# Mutations in a minibinder against a TIGR00725 family protein

The target is a TIGR00725 family protein.

Target sequence: MIQVAVVGSERCDERHYRIAYEVGRLLAERGCVVVNGGLGGIMEASAAGAKLKGGLTVGIIPSDRKEDANQYIDIVIVTDMGHARNVIIAQSCDAMIAIGGGYGTISEMAIALKLGKKVVAIEPEVVLPGLEIAESPEEAVDKALEGLA

Starting binder sequence: ERRRRRSREDDEELEEMLREAERMFKFLLKEAQETGDEFDEEMEELFEELFVARFLFREGSESAEELRRKIRRLRRKFEEALERIREYKRRQ

Structure prediction before any mutation:
Amino acid sequence: MIQVAVVGSERCDERHYRIAYEVGRLLAERGCVVVNGGLGGIMEASAAGAKLKGGLTVGIIPSDRKEDANQYIDIVIVTDMGHARNVIIAQSCDAMIAIGGGYGTISEMAIALKLGKKVVAIEPEVVLPGLEIAESPEEAVDKALEGLA
Amino acid sequence: ERRRRRSREDDEELEEMLREAERMFKFLLKEAQETGDEFDEEMEELFEELFVARFLFREGSESAEELRRKIRRLRRKFEEALERIREYKRRQ
Repeated sequence: MIQVAVVGSERCDERHYRIAYEVGRLLAERGCVVVNGGLGGIMEASAAGAKLKGGLTVGIIPSDRKEDANQYIDIVIVTDMGHARNVIIAQSCDAMIAIGGGYGTISEMAIALKLGKKVVAIEPEVVLPGLEIAESPEEAVDKALEGLA
Repeated sequence: ERRRRRSREDDEELEEMLREAERMFKFLLKEAQETGDEFDEEMEELFEELFVARFLFREGSESAEELRRKIRRLRRKFEEALERIREYKRRQ
């Protein structure tokens, strides 16, 4: 199964939430596993969207408590690694979709790009070398999956 | 008194109410998913409202009474949506 990381802020506005929900829904429709940090905001919205279409969701959480994951995560991986957990998300994905975000999101994008992964962003705070930009959930999913079987 | 400001007890109650609403919505999503895409737009709209309620709780600007009322209304919407989904399934 193709594993797509969906990354973004734990606290986001309503518009970015809607984008994340739609991305999650579209990924599940394509039979992809949604991988994220398991917390709120973008992570919660993308997982909820995936669940609407019966998709599998994996949350890799930074704390040592399984209960910290949002209710839409099927498989919770507890790490107790704090910020270092972002490396696991970037390494585990076949592609990454970023939605807005702050320093945590930027770090995940940078790690994934350094690893040669496809990274597509919607409304990123910064543009990085190799980053692809999408204007819609549909475009982001199409670009992220381009060339993946 | 609780209505006028958010105490620690208010926050604990509101958190519990939100978690219950989130569990209800998770169940609602499962029921909706079984219908294909018939209720997709409604589920998105309801999740948006749930997200806003969680956001307002975290932000802390809304009074406990106003937020409690919003969450109760949202839970009624979930119940009503579930009824519509079950009615749809009976007709299939």

All structures and effects described here are computed, not measured, and each outcome comes from comparing predicted interfaces.

1. What does D40Y do to the starting binder, which serves as the first template? Asp40, on the binder's second helix, forms a salt bridge with target Lys53 and touches Leu52, though it also lies near the like-charged target Glu29. The mutant comes out far behind in the prediction and is set aside. The model cannot place it reliably on the target. Tyrosine cannot keep the salt bridge, and its ring may not fit in this binding arrangement.

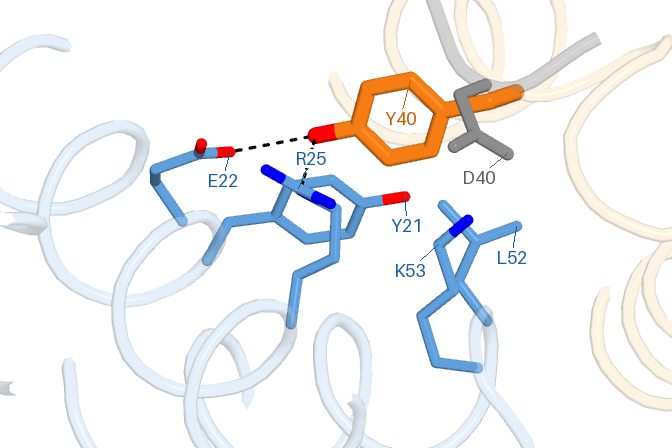
D40Y beside target Arg25, Leu52 and Lys53, with the old side chain in gray, the new one in orange and the target's residues in blue. Each close-up shows one of several predicted models, with close polar atoms joined by dashes; some don't hold up in repeat predictions, and the text doesn't count them.

2. How does E48T fare? Binder Glu48, also on the second helix, lies against target Glu14, Tyr17 and Arg18. It makes a salt bridge with Arg18 and a backbone hydrogen bond with Tyr17, while sharing the charge of Glu14. The mutation is predicted to be strongly deleterious and is dropped. No dependable complex emerges, but a short, neutral threonine probably gives up more with Arg18 than it gains by easing repulsion from Glu14.

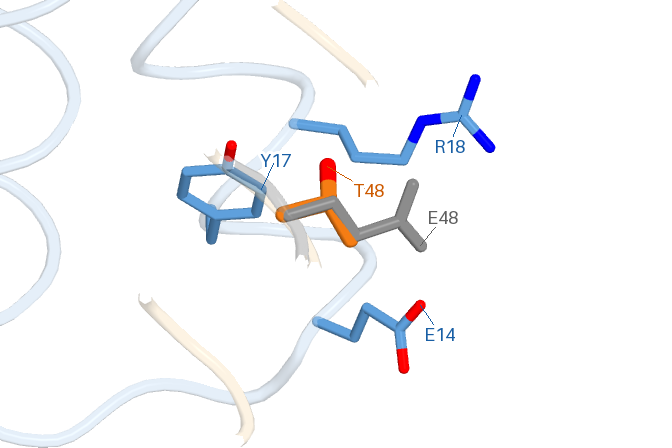
E48T overlaid on the template's pose, with target Glu14, Tyr17 and Arg18.

3. What happens with E45D/F51Y? On the second helix, Glu45 has no consistent partner, and Phe51 rests against target Cys12 and Tyr17. This mutant ranks worse, so the template stays. Asp45 gains a salt bridge with target Arg18, and Tyr51 hydrogen-bonds to the Cys12 backbone while still touching Tyr17. Binder Gly36 also gains a backbone hydrogen bond with target Lys53. On the first helix, however, Arg23 loses its bond to target Gln71 and Leu29 leaves target Ala48. These losses may outweigh the gains, though neither mutation can be singled out.

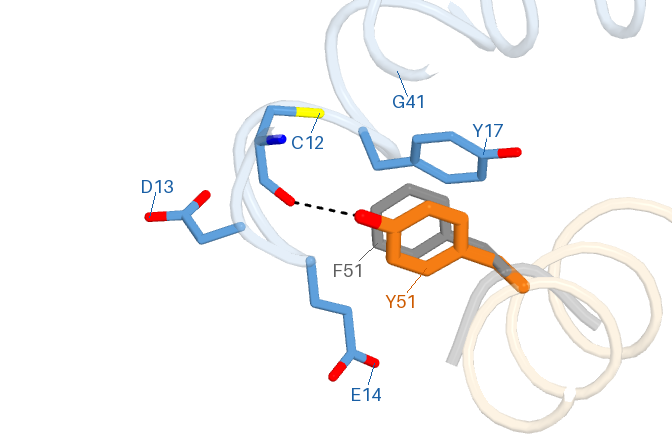
F51Y with target Cys12, Glu14 and Tyr17.

4. What is the effect of D40Y/F47H? Binder Asp40 pairs with target Lys53, while Phe47 sits on the second helix among target Tyr17, Tyr21, Ala45, Ala48 and Tyr72. The mutant is expected to be a much weaker binder and is not kept. Its position on the target is uncertain. A smaller, polar histidine plausibly suits this hydrophobic patch poorly, but D40Y alone already causes a large drop, so the cost of F47H is unknown.

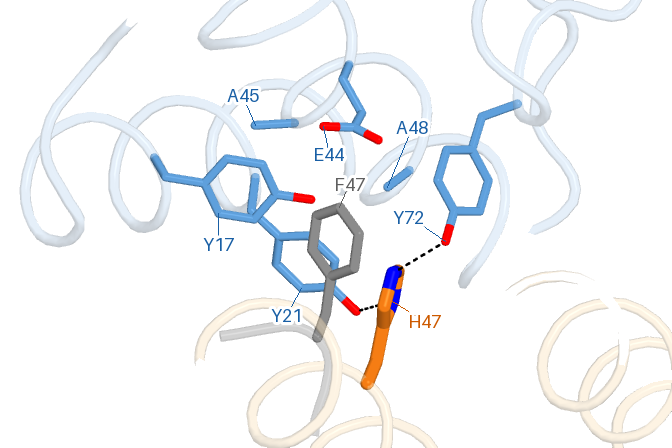
F47H with target Tyr17, Tyr21, Ala45, Ala48 and Tyr72.

5. What comes of adding a hydroxyl group through F25Y? Phe25, on the binder's first helix, leans against target Tyr72. The mutant comes out behind in the prediction and is discarded. With no trustworthy complex to inspect, one can only suggest that the hydroxyl lacks room or a hydrogen-bond partner.

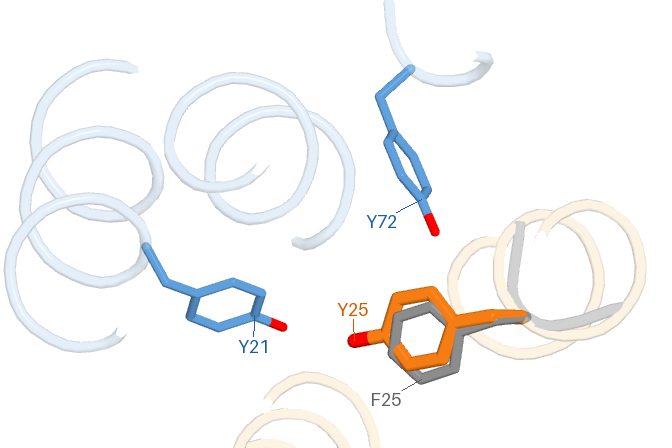
F25Y overlaid on the template's pose, with target Tyr21 and Tyr72.

6. Where does D40A/V52I rank? Binder Asp40 contacts target Leu52 and Lys53, and binder Val52, farther along the same helix, touches target Glu14. The pair ranks worse, leaving the template unchanged. The model settles on no clear binding arrangement. Alanine removes the charge that meets Lys53 and isoleucine adds bulk beside Glu14, and either could be responsible.

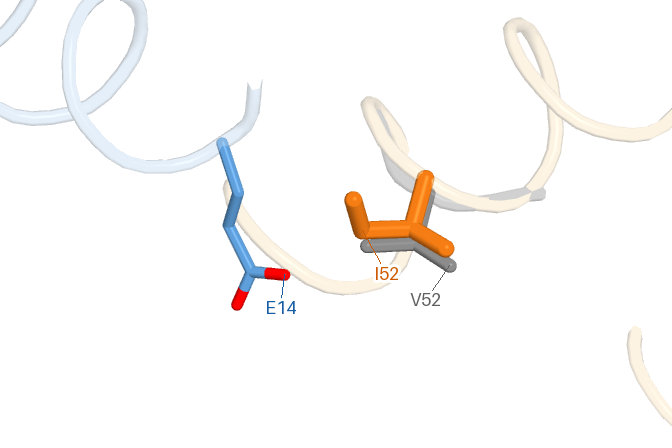
V52I overlaid on the template's pose, with target Glu14.

7. What does K26L change? Lys26, on the binder's first helix, lies along target Gln71 and hydrogen-bonds to its backbone. The mutation is predicted to be beneficial, and this mutant becomes the template. Leu26 now nestles against target Tyr72, and the binder shifts on the target. Binder Arg19 comes to touch Gln71, and Glu22 touches both Gln71 and Tyr72. Binder Arg23 loses its bond to Gln71, Phe25 moves from Tyr72 to target Leu52, and Leu29 leaves Ala48. A hydrophobic side chain probably suits the Tyr72 ring better than lysine does, although the shift may contribute too.

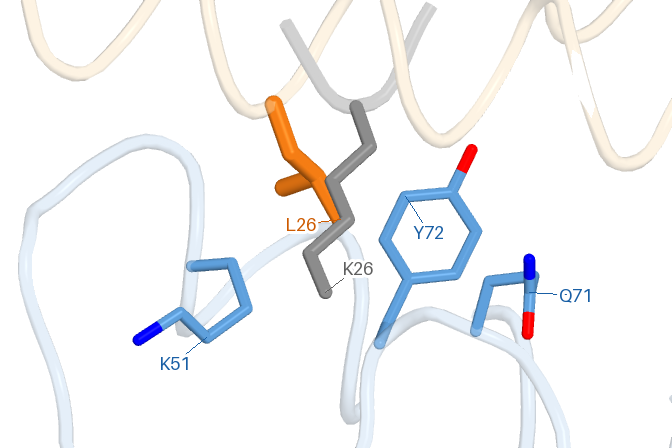
K26L with target Lys51, Gln71 and Tyr72.

8. What follows from removing a side chain with E22G? Binder Glu22, on the first helix, lies against target Gln71 and Tyr72 but is close to the negative charge of target Glu44. The mutant falls far behind in the prediction and is left out. Gly22 only grazes Gln71. Binder Asp40 regains its salt bridge with target Lys53, and Arg54 hydrogen-bonds to Gln71, yet these apparently do not compensate. Glycine leaves the target loop less covered and may also loosen the helix.

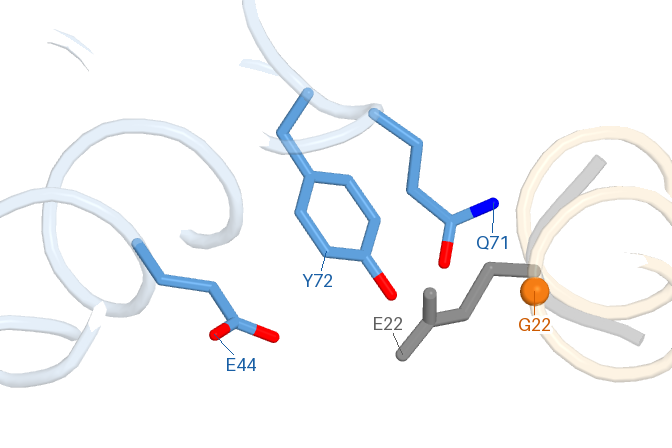
E22G with target Glu44, Gln71 and Tyr72.

9. How does F25P/L50W compare with the template? Binder Phe25 rests on target Leu52, while Leu50, on the second helix, just brushes target Tyr72. This mutant ranks much worse and goes no further. It cannot be placed with any certainty. Proline tends to break helices, and a bulky tryptophan may crowd its neighbors, but their effects cannot be separated here.

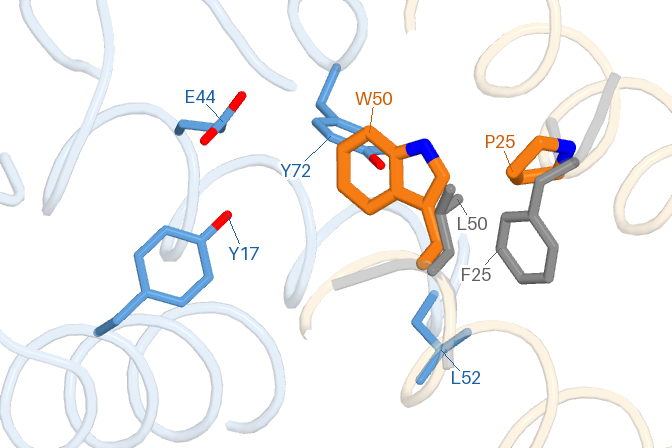
F25P/L50W overlaid on the template's pose, with target Tyr17, Glu44, Leu52 and Tyr72.

10. What does D40Y/R54K do? In the current template, binder Asp40 has no lasting contact with the target, and Arg54, on the second helix, touches target Glu44 and forms a salt bridge with it. The mutant is expected to be a much stronger binder and takes over as the template, with K26L retained. Tyr40 lies against target Leu52 and Lys53, and Lys54 keeps the salt bridge. Binder Glu22 gains hydrogen bonds to Gln71 and Tyr72, and Leu26 reaches Gln71. Binder Arg19 no longer rests against Gln71, and binder Glu44 loses a salt bridge with Lys53. D40Y alone was deleterious in the starting binder, where it removed a salt bridge. Here it replaces an idle residue, which may explain the difference, but R54K could also account for some or all of the gain.

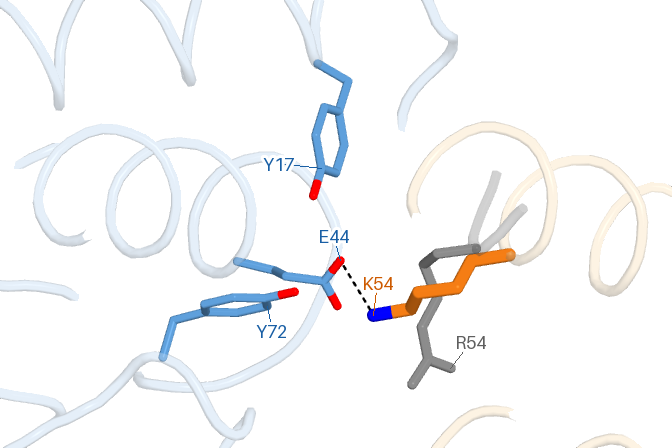
R54K with target Tyr17, Glu44 and Tyr72.

11. What is the result of E22G/Q33R? Binder Glu22 now hydrogen-bonds to target Gln71 and Tyr72, and Gln33, late in the first helix, bonds to the backbone of target Lys51 and Leu52. The combination is predicted to be highly deleterious and is not adopted. Gly22 scarcely meets Gln71, Arg33 lies against Lys53 without those backbone bonds, and binder Glu44 moves near the like-charged target Glu22. Losing hydrogen bonds at two separate points on the first helix is a likely cause.

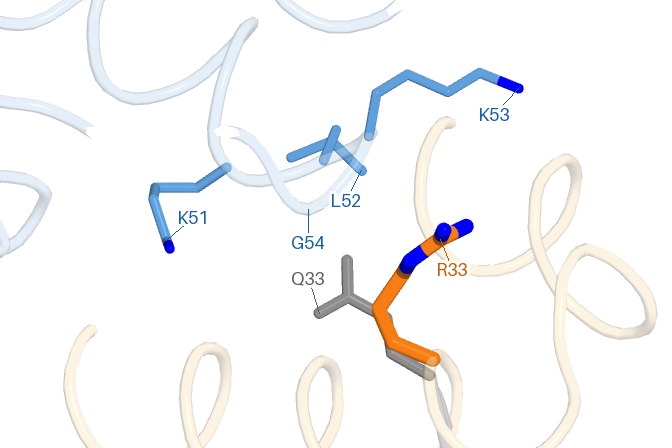
Q33R with target Lys51, Leu52, Lys53 and Gly54.

12. How does the binder respond to L29M/Q33R? On the first helix, Leu29 rests against target Lys51 and Leu52, and Gln33 bonds to their backbone. The mutant ranks far worse, and the template stands. Met29 keeps the same partners, while Arg33 retains the bond to Lys51 and touches Lys53 and Gly54. Binder Asp37 gains a salt bridge with Lys53, and Tyr40 touches and hydrogen-bonds to target Arg25. Meanwhile, binder Phe25 leaves Leu52, Leu26 leaves Gln71, and Glu44 loses its hydrogen bond to target Tyr21. The longer side chains may unsettle the surrounding fit, with neither clearly to blame.

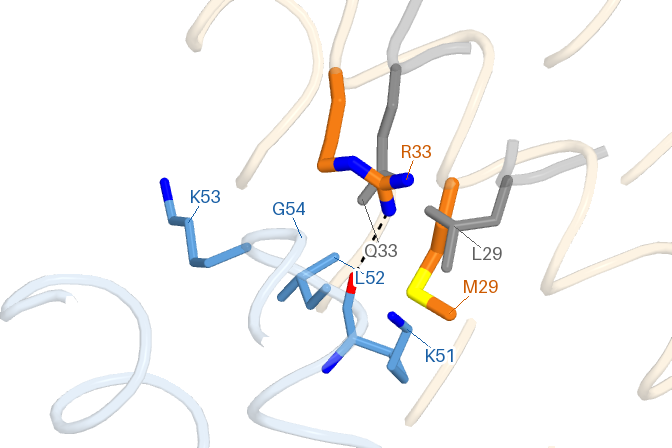
L29M/Q33R with target Lys51, Leu52, Lys53 and Gly54.

13. What does E22G do by itself in this template? Binder Glu22 covers and hydrogen-bonds to target Gln71 and Tyr72, near the like-charged target Glu44. The mutant is expected to be a weaker binder and is passed over. Gly22 keeps only a faint contact with Gln71, binder Leu29 loses target Lys51, and binder Glu44 approaches target Glu22. As before, the glutamate's contacts, and perhaps its support of the helix, seem worth more than relief from repulsion.

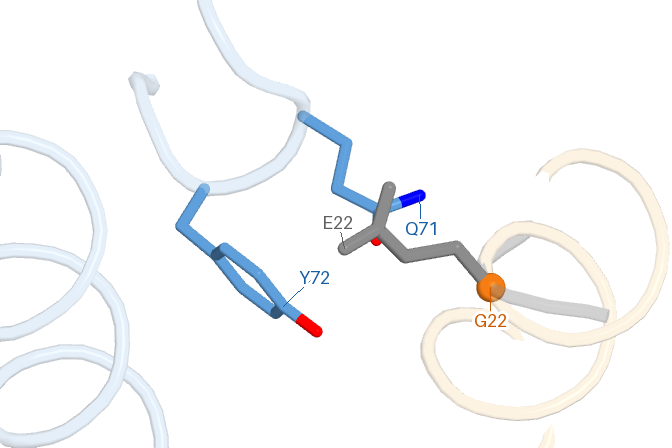
E22G with target Gln71 and Tyr72.

14. What about L29M alone? Binder Leu29 sits against target Lys51 and Leu52. The prediction puts the mutant far behind, and it is not carried forward. No reliable complex is obtained. Methionine is also hydrophobic, but it is longer and more flexible, so the compact, branched shape of leucine may be what matters. This mutation suffices for a large drop without Q33R.

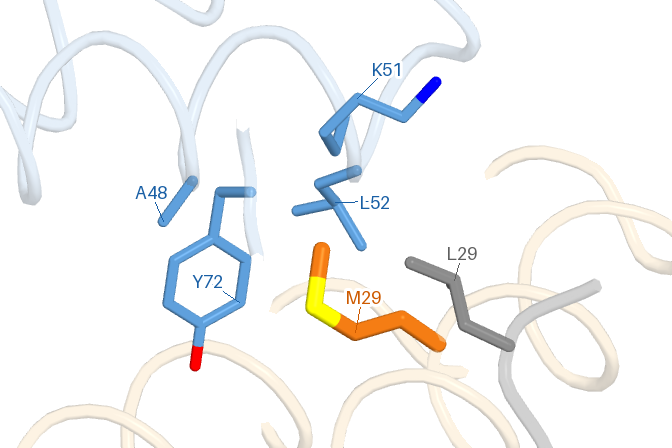
L29M with target Ala48, Lys51, Leu52 and Tyr72.

15. How does E48T fare in the current template? Binder Glu48 forms a salt bridge with target Arg18. The mutation is predicted to be strongly deleterious and is left behind. Thr48 touches target Glu14 and Arg18 but has no charge to offer, and binder Phe25 loses contact with target Leu52. The large drop in two different templates suggests that the charge pair is important.

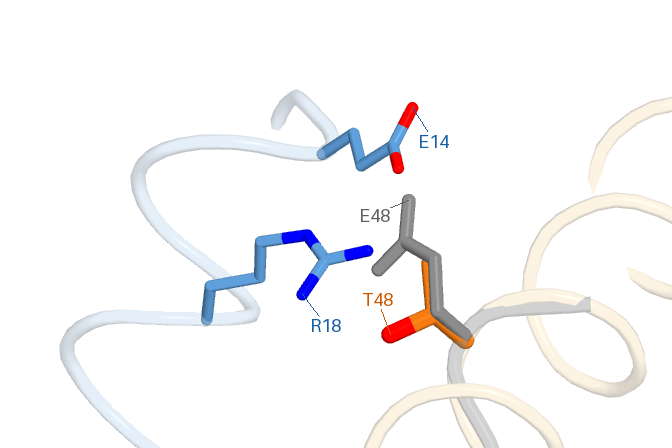
E48T with target Glu14 and Arg18, the template overlaid on the mutant's pose.

16. What happens when E44V/E48T replaces two acidic residues on the second helix? Binder Glu44 hydrogen-bonds to target Tyr21, and Glu48 pairs with target Arg18. The mutant ranks much worse, so the template is retained. Its placement is too uncertain to reveal new contacts. Valine cannot make the side-chain hydrogen bond, but E48T is already very costly alone, so the contribution of E44V is unresolved.

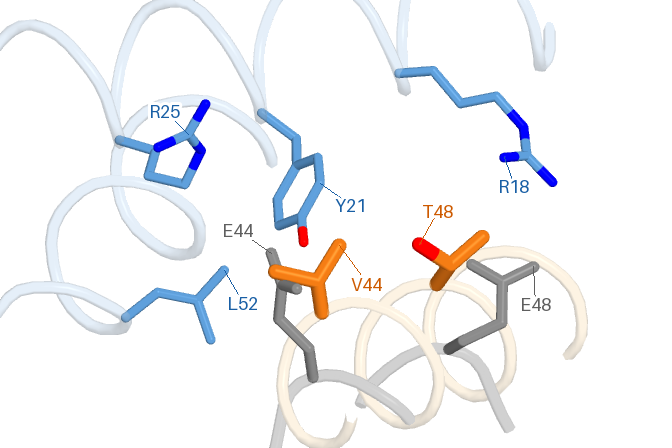
E44V/E48T with target Arg18, Tyr21, Arg25 and Leu52.

17. What does F25Y do now that binder Phe25 rests on target Leu52? The mutant is expected to be a far weaker binder and is not taken up. Tyr25 contacts target Tyr72 instead, binder Phe47 loses Leu52, and binder Glu44 loses its hydrogen bond to target Tyr21. As in the starting binder, the hydroxyl seems hard to accommodate, and here it may disturb the neighboring packing.

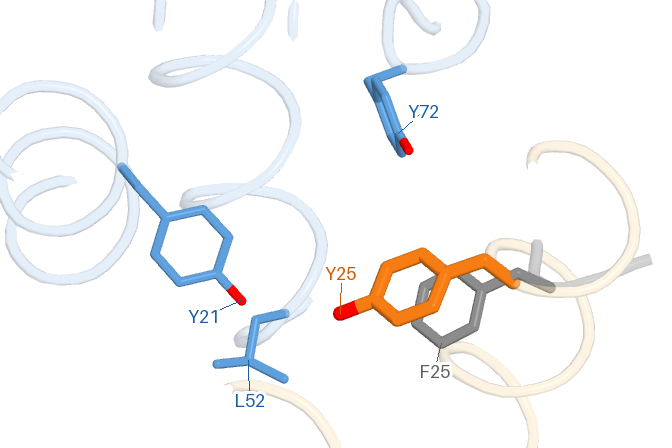
F25Y with target Tyr21, Leu52 and Tyr72.

The best design overall is mutant 10, which carries K26L/D40Y/R54K. It ranks far better than the starting binder, and its interface is predicted with confidence.

Final binder sequence: ERRRRRSREDDEELEEMLREAERMFLFLLKEAQETGDEFYEEMEELFEELFVAKFLFREGSESAEELRRKIRRLRRKFEEALERIREYKRRQ

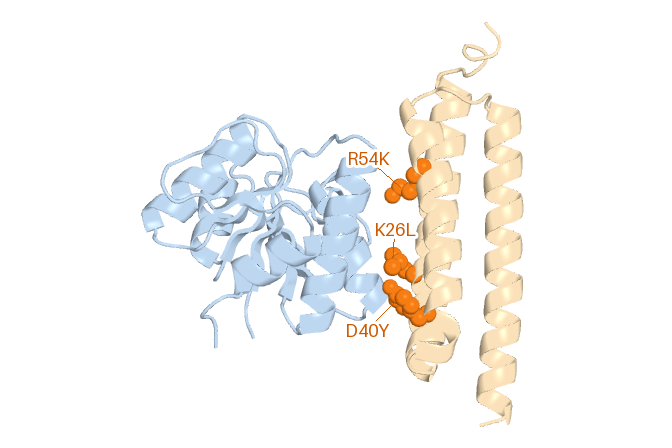
The whole final complex, with the target in pale blue, the binder in pale orange and the side chains that differ from the start as orange spheres.

What does this target want from a binder? The predictions favor a hydrophobic center over target Tyr21, Ala48, Leu52 and Tyr72, supplied by binder Phe25, Leu26, Leu29 and Phe47. Shape appears to matter, since leucine is preferred to lysine at 26 and to methionine at 29, and phenylalanine to tyrosine at 25. Binder Tyr40 extends this surface toward target Lys53, though it is favored only alongside K26L and R54K. Binder Phe51 and Phe55 cover the area around target Glu14.

Around that center, the predictions favor well-matched polar groups. The clearest cases are binder Glu48, paired with target Arg18, and binder Glu22, bonded to target Gln71 and Tyr72. The modelled interface also uses binder Gln33 against the backbone of Lys51 and Leu52, binder Glu44 against Tyr21, and a positive charge at binder position 54 against target Glu44, although none of these is tested alone.

The predictions argue against glycine at 22, tyrosine at 25, methionine at 29 and threonine at 48. Pro25, Arg33, Ala40, Val44, Asp45, His47, Trp50, Tyr51 and Ile52 appear only in pairs that rank worse, so their individual effects remain open.